# Designing a minibinder against a Globicatella DUF2922 protein

The target is a DUF2922 domain-containing protein from Globicatella.

Target sequence: MAEVTTTNLELQIKNAAGKAKVVRVPEPSLGLDRVTTEKAAQDLIEANIFVDDSGDPYVTNVGARYVKRTVDEIYNVENEPAV

Starting binder: SKRERFFKLFAKFFLLILKRERSEEEKREMKRLAREMREIEEELGGELPIDEEEHSFDIDGKKLTIREDAKDGDLVIEMN

Co-folded model of the target and the binder:
Amino acid sequence: MAEVTTTNLELQIKNAAGKAKVVRVPEPSLGLDRVTTEKAAQDLIEANIFVDDSGDPYVTNVGARYVKRTVDEIYNVENEPAV
Amino acid sequence: SKRERFFKLFAKFFLLILKRERSEEEKREMKRLAREMREIEEELGGELPIDEEEHSFDIDGKKLTIREDAKDGDLVIEMN
């Protein structure tokens, strides 16, 4: 394979102090829209299962995005056959 | 352990939250899972249930892996 693309879905939430937490989902379902992603993040917030080091709950639904990363590898000696 | 049970419940919950359409049974299951997770959190005394170890579960033929990224503290959920 000469080119590898990976896709992550990122859901960002914040606590009352403005500290961000990102829930990152590698290789997500594609084509998720705002309604679905906003509801998912809201459900996470309402489950109230995230706290920061200080015990502050995450309460702000900030946003969601697909993040794509493409690697076109020029060389990698670890992928080369032994001679 | 209570933490491992929590992560299994969380994995099931997470499989459902990204679905565009959920049946009434799935909606009911989500509420049950959230309640059980909250009960475990209370039993742990308000400690964060998520730890530095990677947790993997097979649920409905899918492998879910839950871990915390040491670099930024982000929650990473892998689904196969």

All structures here are computer models, and every effect on binding is predicted from them rather than measured.

## P49I and I77Y

Problem: The binder's loop residue P49 has no lasting target contact, while I77 in strand 3 shares a backbone hydrogen bond with target R24. What happens with isoleucine and tyrosine in their places?

Solution: The candidate scores below the starting design, which remains the current lead. It has no reliable modelled pose. Tyrosine may crowd the paired strands, or losing proline may loosen the loop.

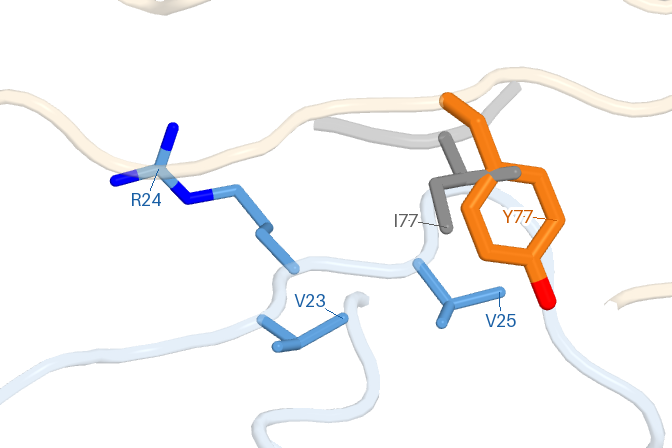
I77Y beside target V23, R24 and V25, with the old side chain gray, the new one orange and target residues blue. Throughout, dashed lines are the polar contacts of just the one model drawn; the text counts only contacts that most of the models share.

## E78R

Problem: Binder E78, in strand 3, rests against target P26. What does reversing its charge do?

Solution: It gives a predicted gain, and E78R is carried forward. R78 still touches P26, although binder F6 and L48 loosen against target I49 and V51. A positive charge probably suits the neighboring target E27 better than a negative one.

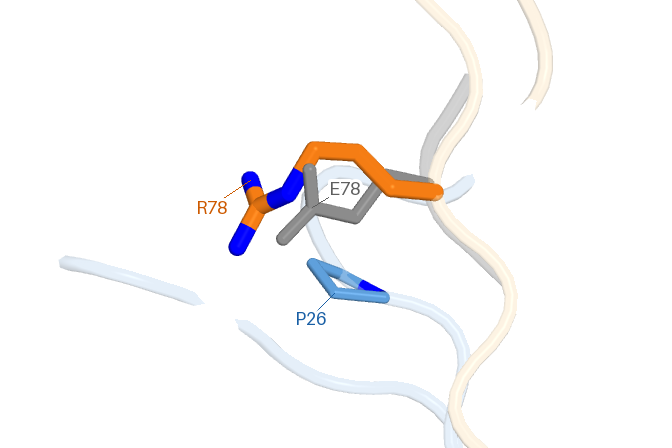
E78R beside target P26.

## F6I, M37F and I50L

Problem: Binder F6 in helix 1 grazes target I49 and F50, M37 in helix 2 contacts target I49, and loop residue I50 meets target V51. How do three hydrophobic replacements fare?

Solution: They bring a large predicted loss and are dropped. The binder cannot be placed with confidence, suggesting that shape matters along this greasy target loop, though no single replacement can be blamed.

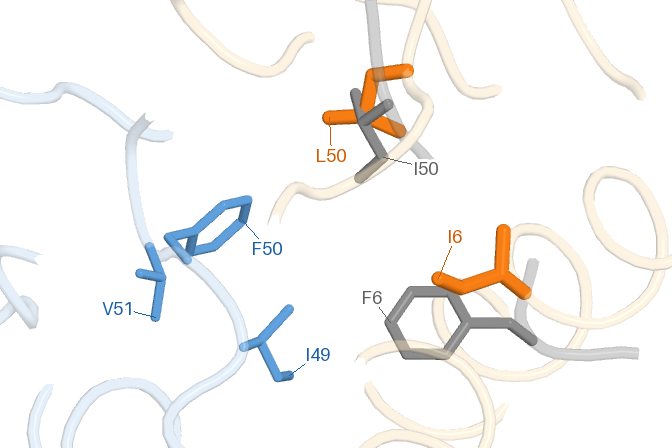
I50L and F6I near target I49, F50 and V51.

## F13Y, I17Y and D74S

Problem: In binder helix 1, F13 touches target D43 and A47, and I17 touches target A40 and L44. D74 in strand 3 contacts target V22 and forms a salt bridge with R24. What follows from two tyrosines and a serine?

Solution: The modelled interaction gets much weaker, so the current lead stands. No dependable pose emerges. The tyrosines may be too bulky or polar against the target helix, and removing the salt bridge could add to the cost.

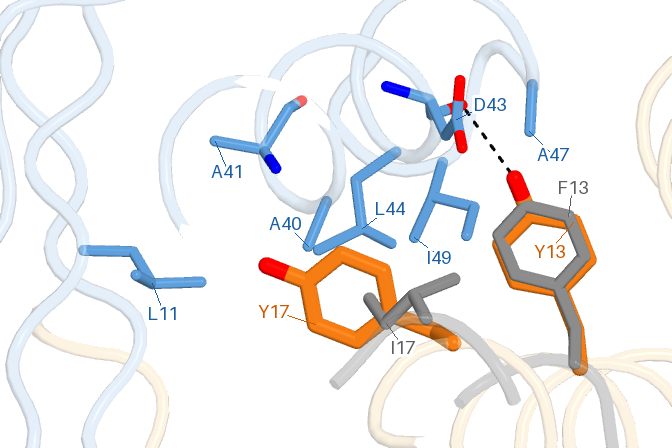
I17Y and F13Y near target A40, D43, L44 and A47.

## D72E and L75G

Problem: Binder loop residue D72 forms a salt bridge with target R24. L75 in strand 3 lies against target V23 and makes backbone hydrogen bonds with V22 and R24. What if the acid lengthens and the leucine becomes glycine?

Solution: This candidate scores far below the current lead, and its placement is uncertain. Glycine is the likelier cause, since it removes a hydrophobic side chain and makes the strand more flexible, whereas D72E preserves the charge.

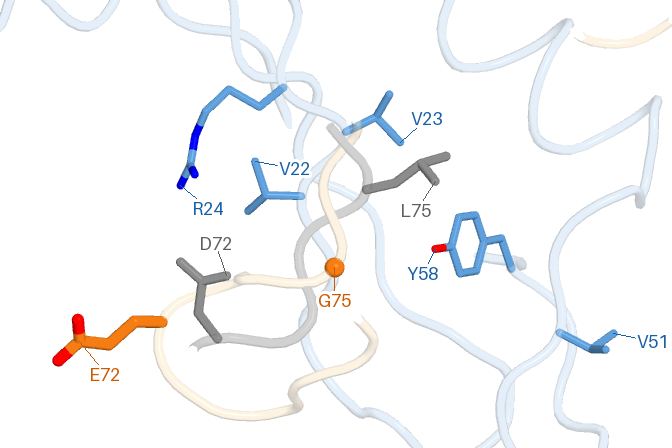
L75G and D72E near target V22, V23 and R24.

## E68K and I77V

Problem: Binder E68, in strand 2, sits near the similarly charged target D52 and D53, while I77 pairs with the backbone of target R24. How do lysine and a smaller valine compare?

Solution: The pair is predicted to improve binding, and both join the current lead. K68 forms a salt bridge with target D53, V77 keeps the backbone bond, and binder D74 gains a salt bridge with target K21. Turning repulsion into attraction is a plausible explanation, though valine's share cannot be separated.

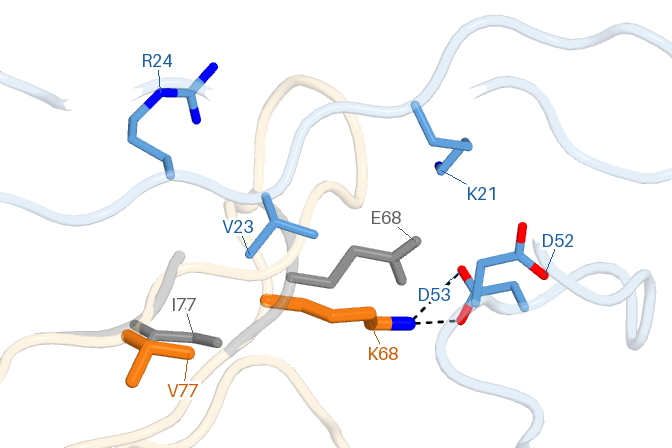
I77V and E68K near target K21, R24, D52 and D53.

## I17Y and R78Y

Problem: Binder I17 sits against target A40 and L44, and R78 now both touches target P26 and forms a salt bridge with E27. What does tyrosine do at these positions?

Solution: The combination is predicted to be very damaging and is set aside. No convincing complex appears. Both candidates containing I17Y fare badly, hinting at limited room there, but this one also gives up the charge of R78.

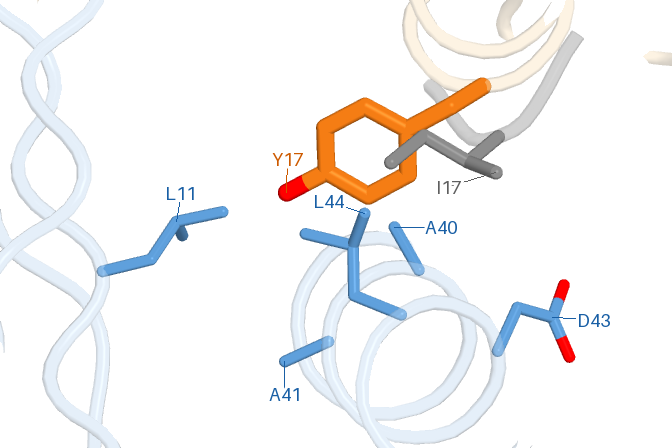
I17Y among target L11, A40, D43 and L44.

## D72K

Problem: The binder's loop residue D72 pairs its charge with target R24. What comes of making it positive?

Solution: The prediction is essentially unchanged, and D72 stays. K72 finds no stable partner, binder D74 loses target K21, and binder E41 gains contact with target I49. The D72 salt bridge seems dispensable, perhaps because such pairs add little when exposed to water.

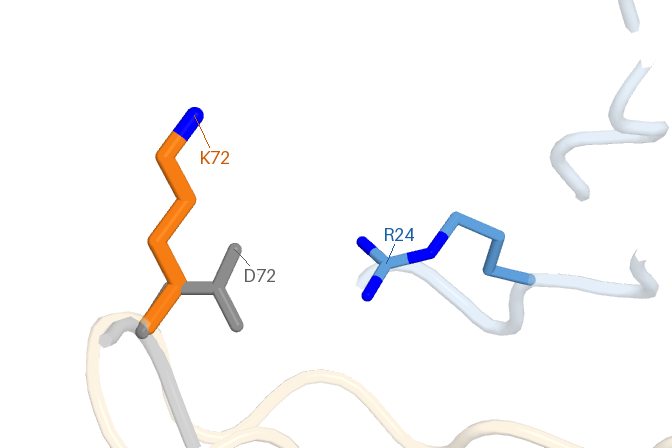
D72K near target R24.

## V77A

Problem: Binder V77 bonds to target R24 through its backbone. Does trimming the side chain to alanine matter?

Solution: The modelled interaction gets weaker, so valine is retained. The backbone bond survives, but binder F10 loses contact with target L44. Valine favors strand structure more than alanine does, and its bulk may support the surrounding packing.

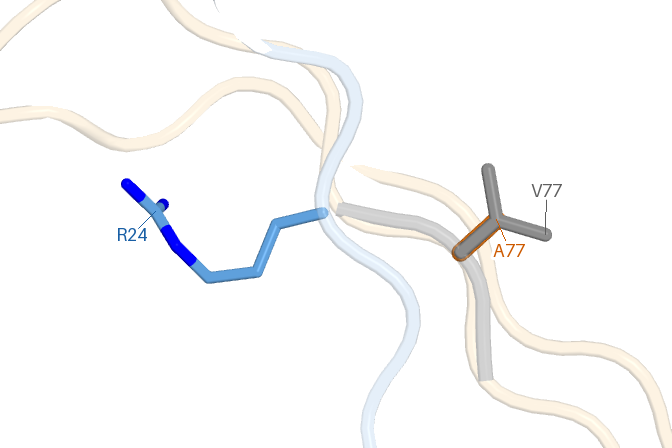
V77A beside target R24.

## D74I

Problem: Binder D74, in strand 3, lies against target K21 and V22, with a salt bridge to the first and a hydrogen bond to the second's backbone. How does isoleucine fare?

Solution: It is predicted to impair binding and is not kept. I74 touches target V22 and R24 but makes neither polar bond, and hydrophobic contacts shift elsewhere. The new packing apparently cannot replace an acid near two positive target residues.

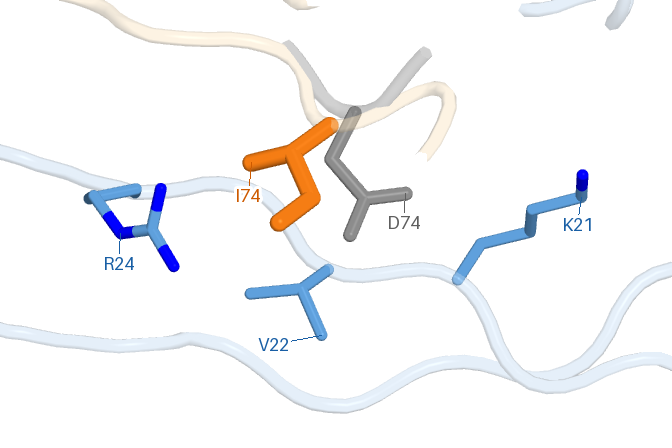
D74I beside target K21, V22 and R24.

## K19S, G46L and L75E

Problem: Binder loop residues K19 and G46 only brush target T36 and F50, respectively. L75 contacts target V23 and pairs with the backbone of V22 and R24. What do serine, leucine and glutamate bring?

Solution: The result is a predicted loss, leaving the current lead in place. S19 still brushes T36, and L46 has no regular contact. E75 keeps the backbone bonds but leaves V23 for target F50 and Y58, hydrogen bonding to the latter. A charge in this hydrophobic patch may be costly, although the loop replacements could contribute.

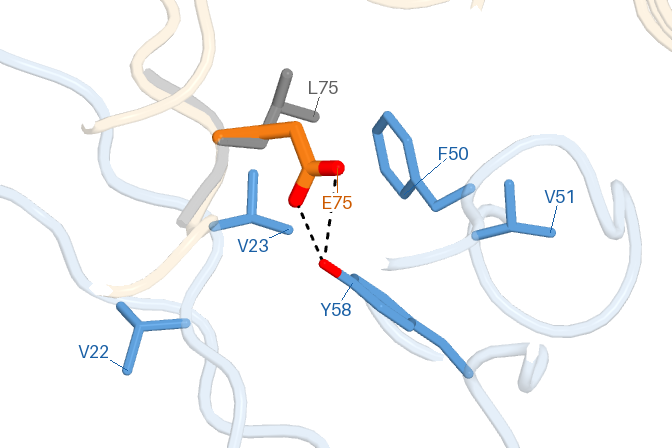
L75E among target V23, F50, V51 and Y58.

## V77D

Problem: Binder V77 lies where strand 3 joins the backbone of target R24. What about aspartate beside that positive residue?

Solution: The predicted loss is large, and valine again stays. The candidate has no trustworthy pose. Aspartate is charged and a poor strand former, which fits the inference from alanine that this position needs a hydrophobic, strand-favoring side chain.

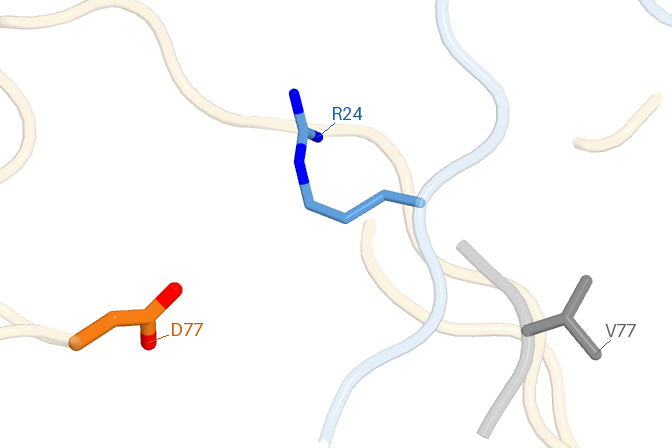
V77D beside target R24, with the variant laid onto the earlier design's pose.

## F6M and F10M

Problem: In binder helix 1, F6 touches target I49, and F10 touches target L44 and I49. What happens when both rings become methionine?

Solution: The pair is predicted to be tolerated, with no clear gain, and is not adopted. M6 loses regular contact and M10 only skims target F50. Binder F13 and F14 now reach F50, with F14 leaving target V23 and V25. This repacking may compensate for the missing rings.

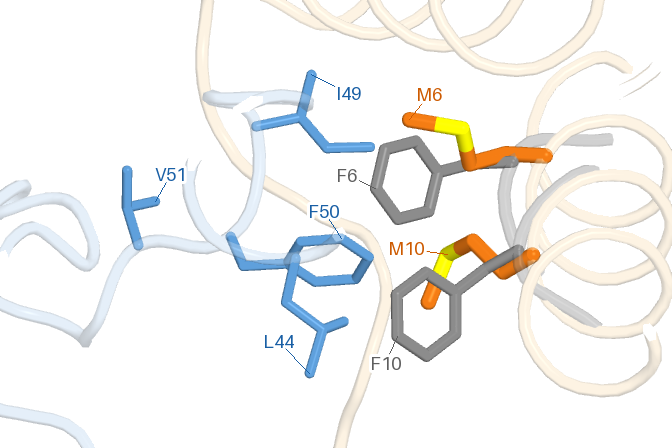
F10M and F6M near target L44, I49, F50 and V51.

## I17L, R20H and R22E

Problem: Binder I17 contacts target A40 and L44. In the following loop, R20 grazes target T36, while R22 forms a salt bridge with target D43 but lies near the positive K39. How do leucine, histidine and glutamate compare?

Solution: The candidate scores about level with the current lead, which is kept. L17 holds both contacts and adds a hydrogen bond from its backbone to target K39, while H20 bonds to T36. E22 attracts K39 but repels D43, so the charge reversal probably trades one conflict for another.

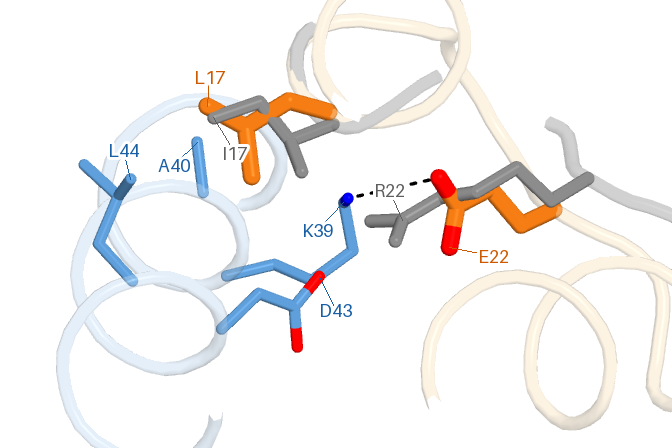
I17L and R22E beside target K39, A40, D43 and L44.

## I17L, L18M and K63R

Problem: In binder helix 1, I17 meets target A40 and L44, and L18 meets target L9. K63, in strand 2, has no consistent target partner. What do these conservative replacements do?

Solution: They yield a large predicted gain, and all three are carried forward. L17 adds target D43 to its contacts, M18 lightly touches target L9, L32, T36 and A40, and R63 remains unengaged. Binder F6 and F10 both gain target V51. Helix 1 may sit more snugly, but the contacts do not fully explain the size of the gain, and I17L brings none in the previous combination.

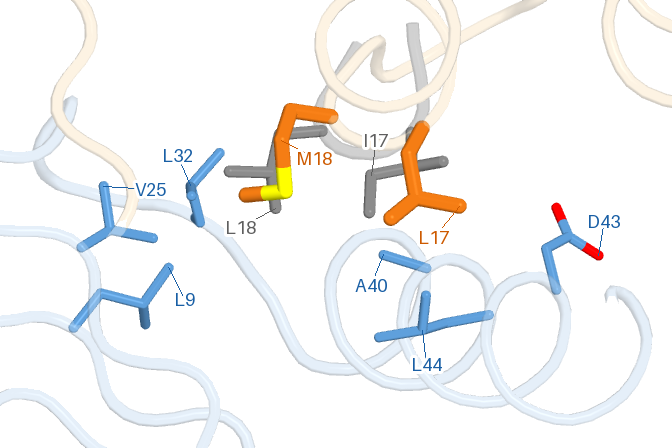
I17L and L18M among target L9, L32, A40, D43 and L44.

## L75N and V76Q

Problem: In binder strand 3, L75 touches target V23 and V51 and bonds to the backbone of R24, while V76 rests on target P26. What is the effect of two amide side chains?

Solution: The modelled interaction gets far weaker, and neither is kept. The binder's position becomes uncertain. Polar groups probably suit this hydrophobic surface poorly, in line with the other L75 replacements, though none is tested alone.

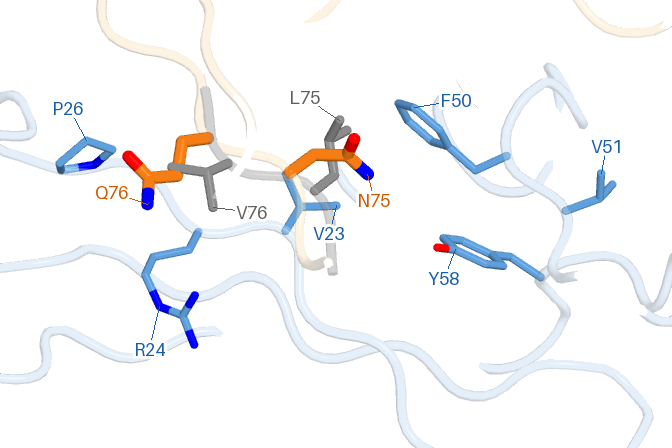
L75N and V76Q near target V23, R24, P26 and V51.

## What the predictions favor

The best design carries I17L, L18M, K63R, E68K, I77V and E78R. It scores far above the start and has a confidently modelled interface.

Final binder: SKRERFFKLFAKFFLLLMKRERSEEEKREMKRLAREMREIEEELGGELPIDEEEHSFDIDGKRLTIRKDAKDGDLVVRMN

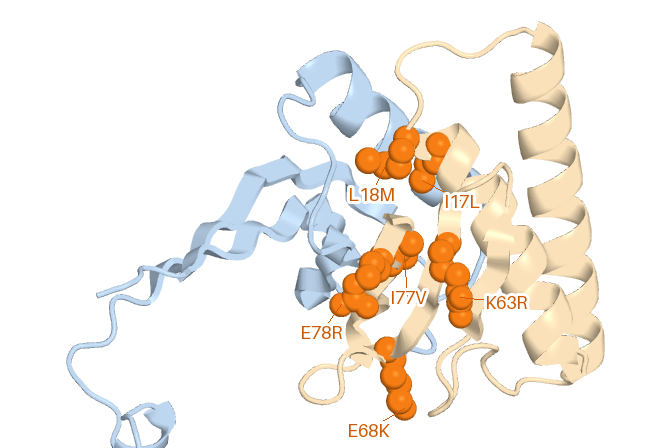
The final complex, with the target pale blue, the binder pale orange and side chains that differ from the start as orange spheres.

The predictions favor a binder strand that pairs with the target backbone at R24. Hydrophobic binder residues L75 and V76 cover target V23, V51 and P26, and position 77 does best with a branched residue such as valine or isoleucine.

They also favor a hydrophobic face on binder helix 1. Positions 6, 10, 13, 14 and 17 cover a surface that includes target V23, V25, A40, L44, I49 and V51, with support from binder helix 2 and the following loop. Leucine or isoleucine fits at 17, and methionines are tolerated at 6 and 10.

The favored charges complement the target: positive at binder 68 near target D52 and D53, positive at binder 78 near target E27, and aspartate at binder 74 near target K21. The charge at binder 72 appears to matter little.

The clearest binder replacements to avoid are alanine or aspartate at 77 and isoleucine at 74. With less certainty, because they come only in combinations, the predictions also disfavor tyrosine at 17 and glycine or polar residues at 75.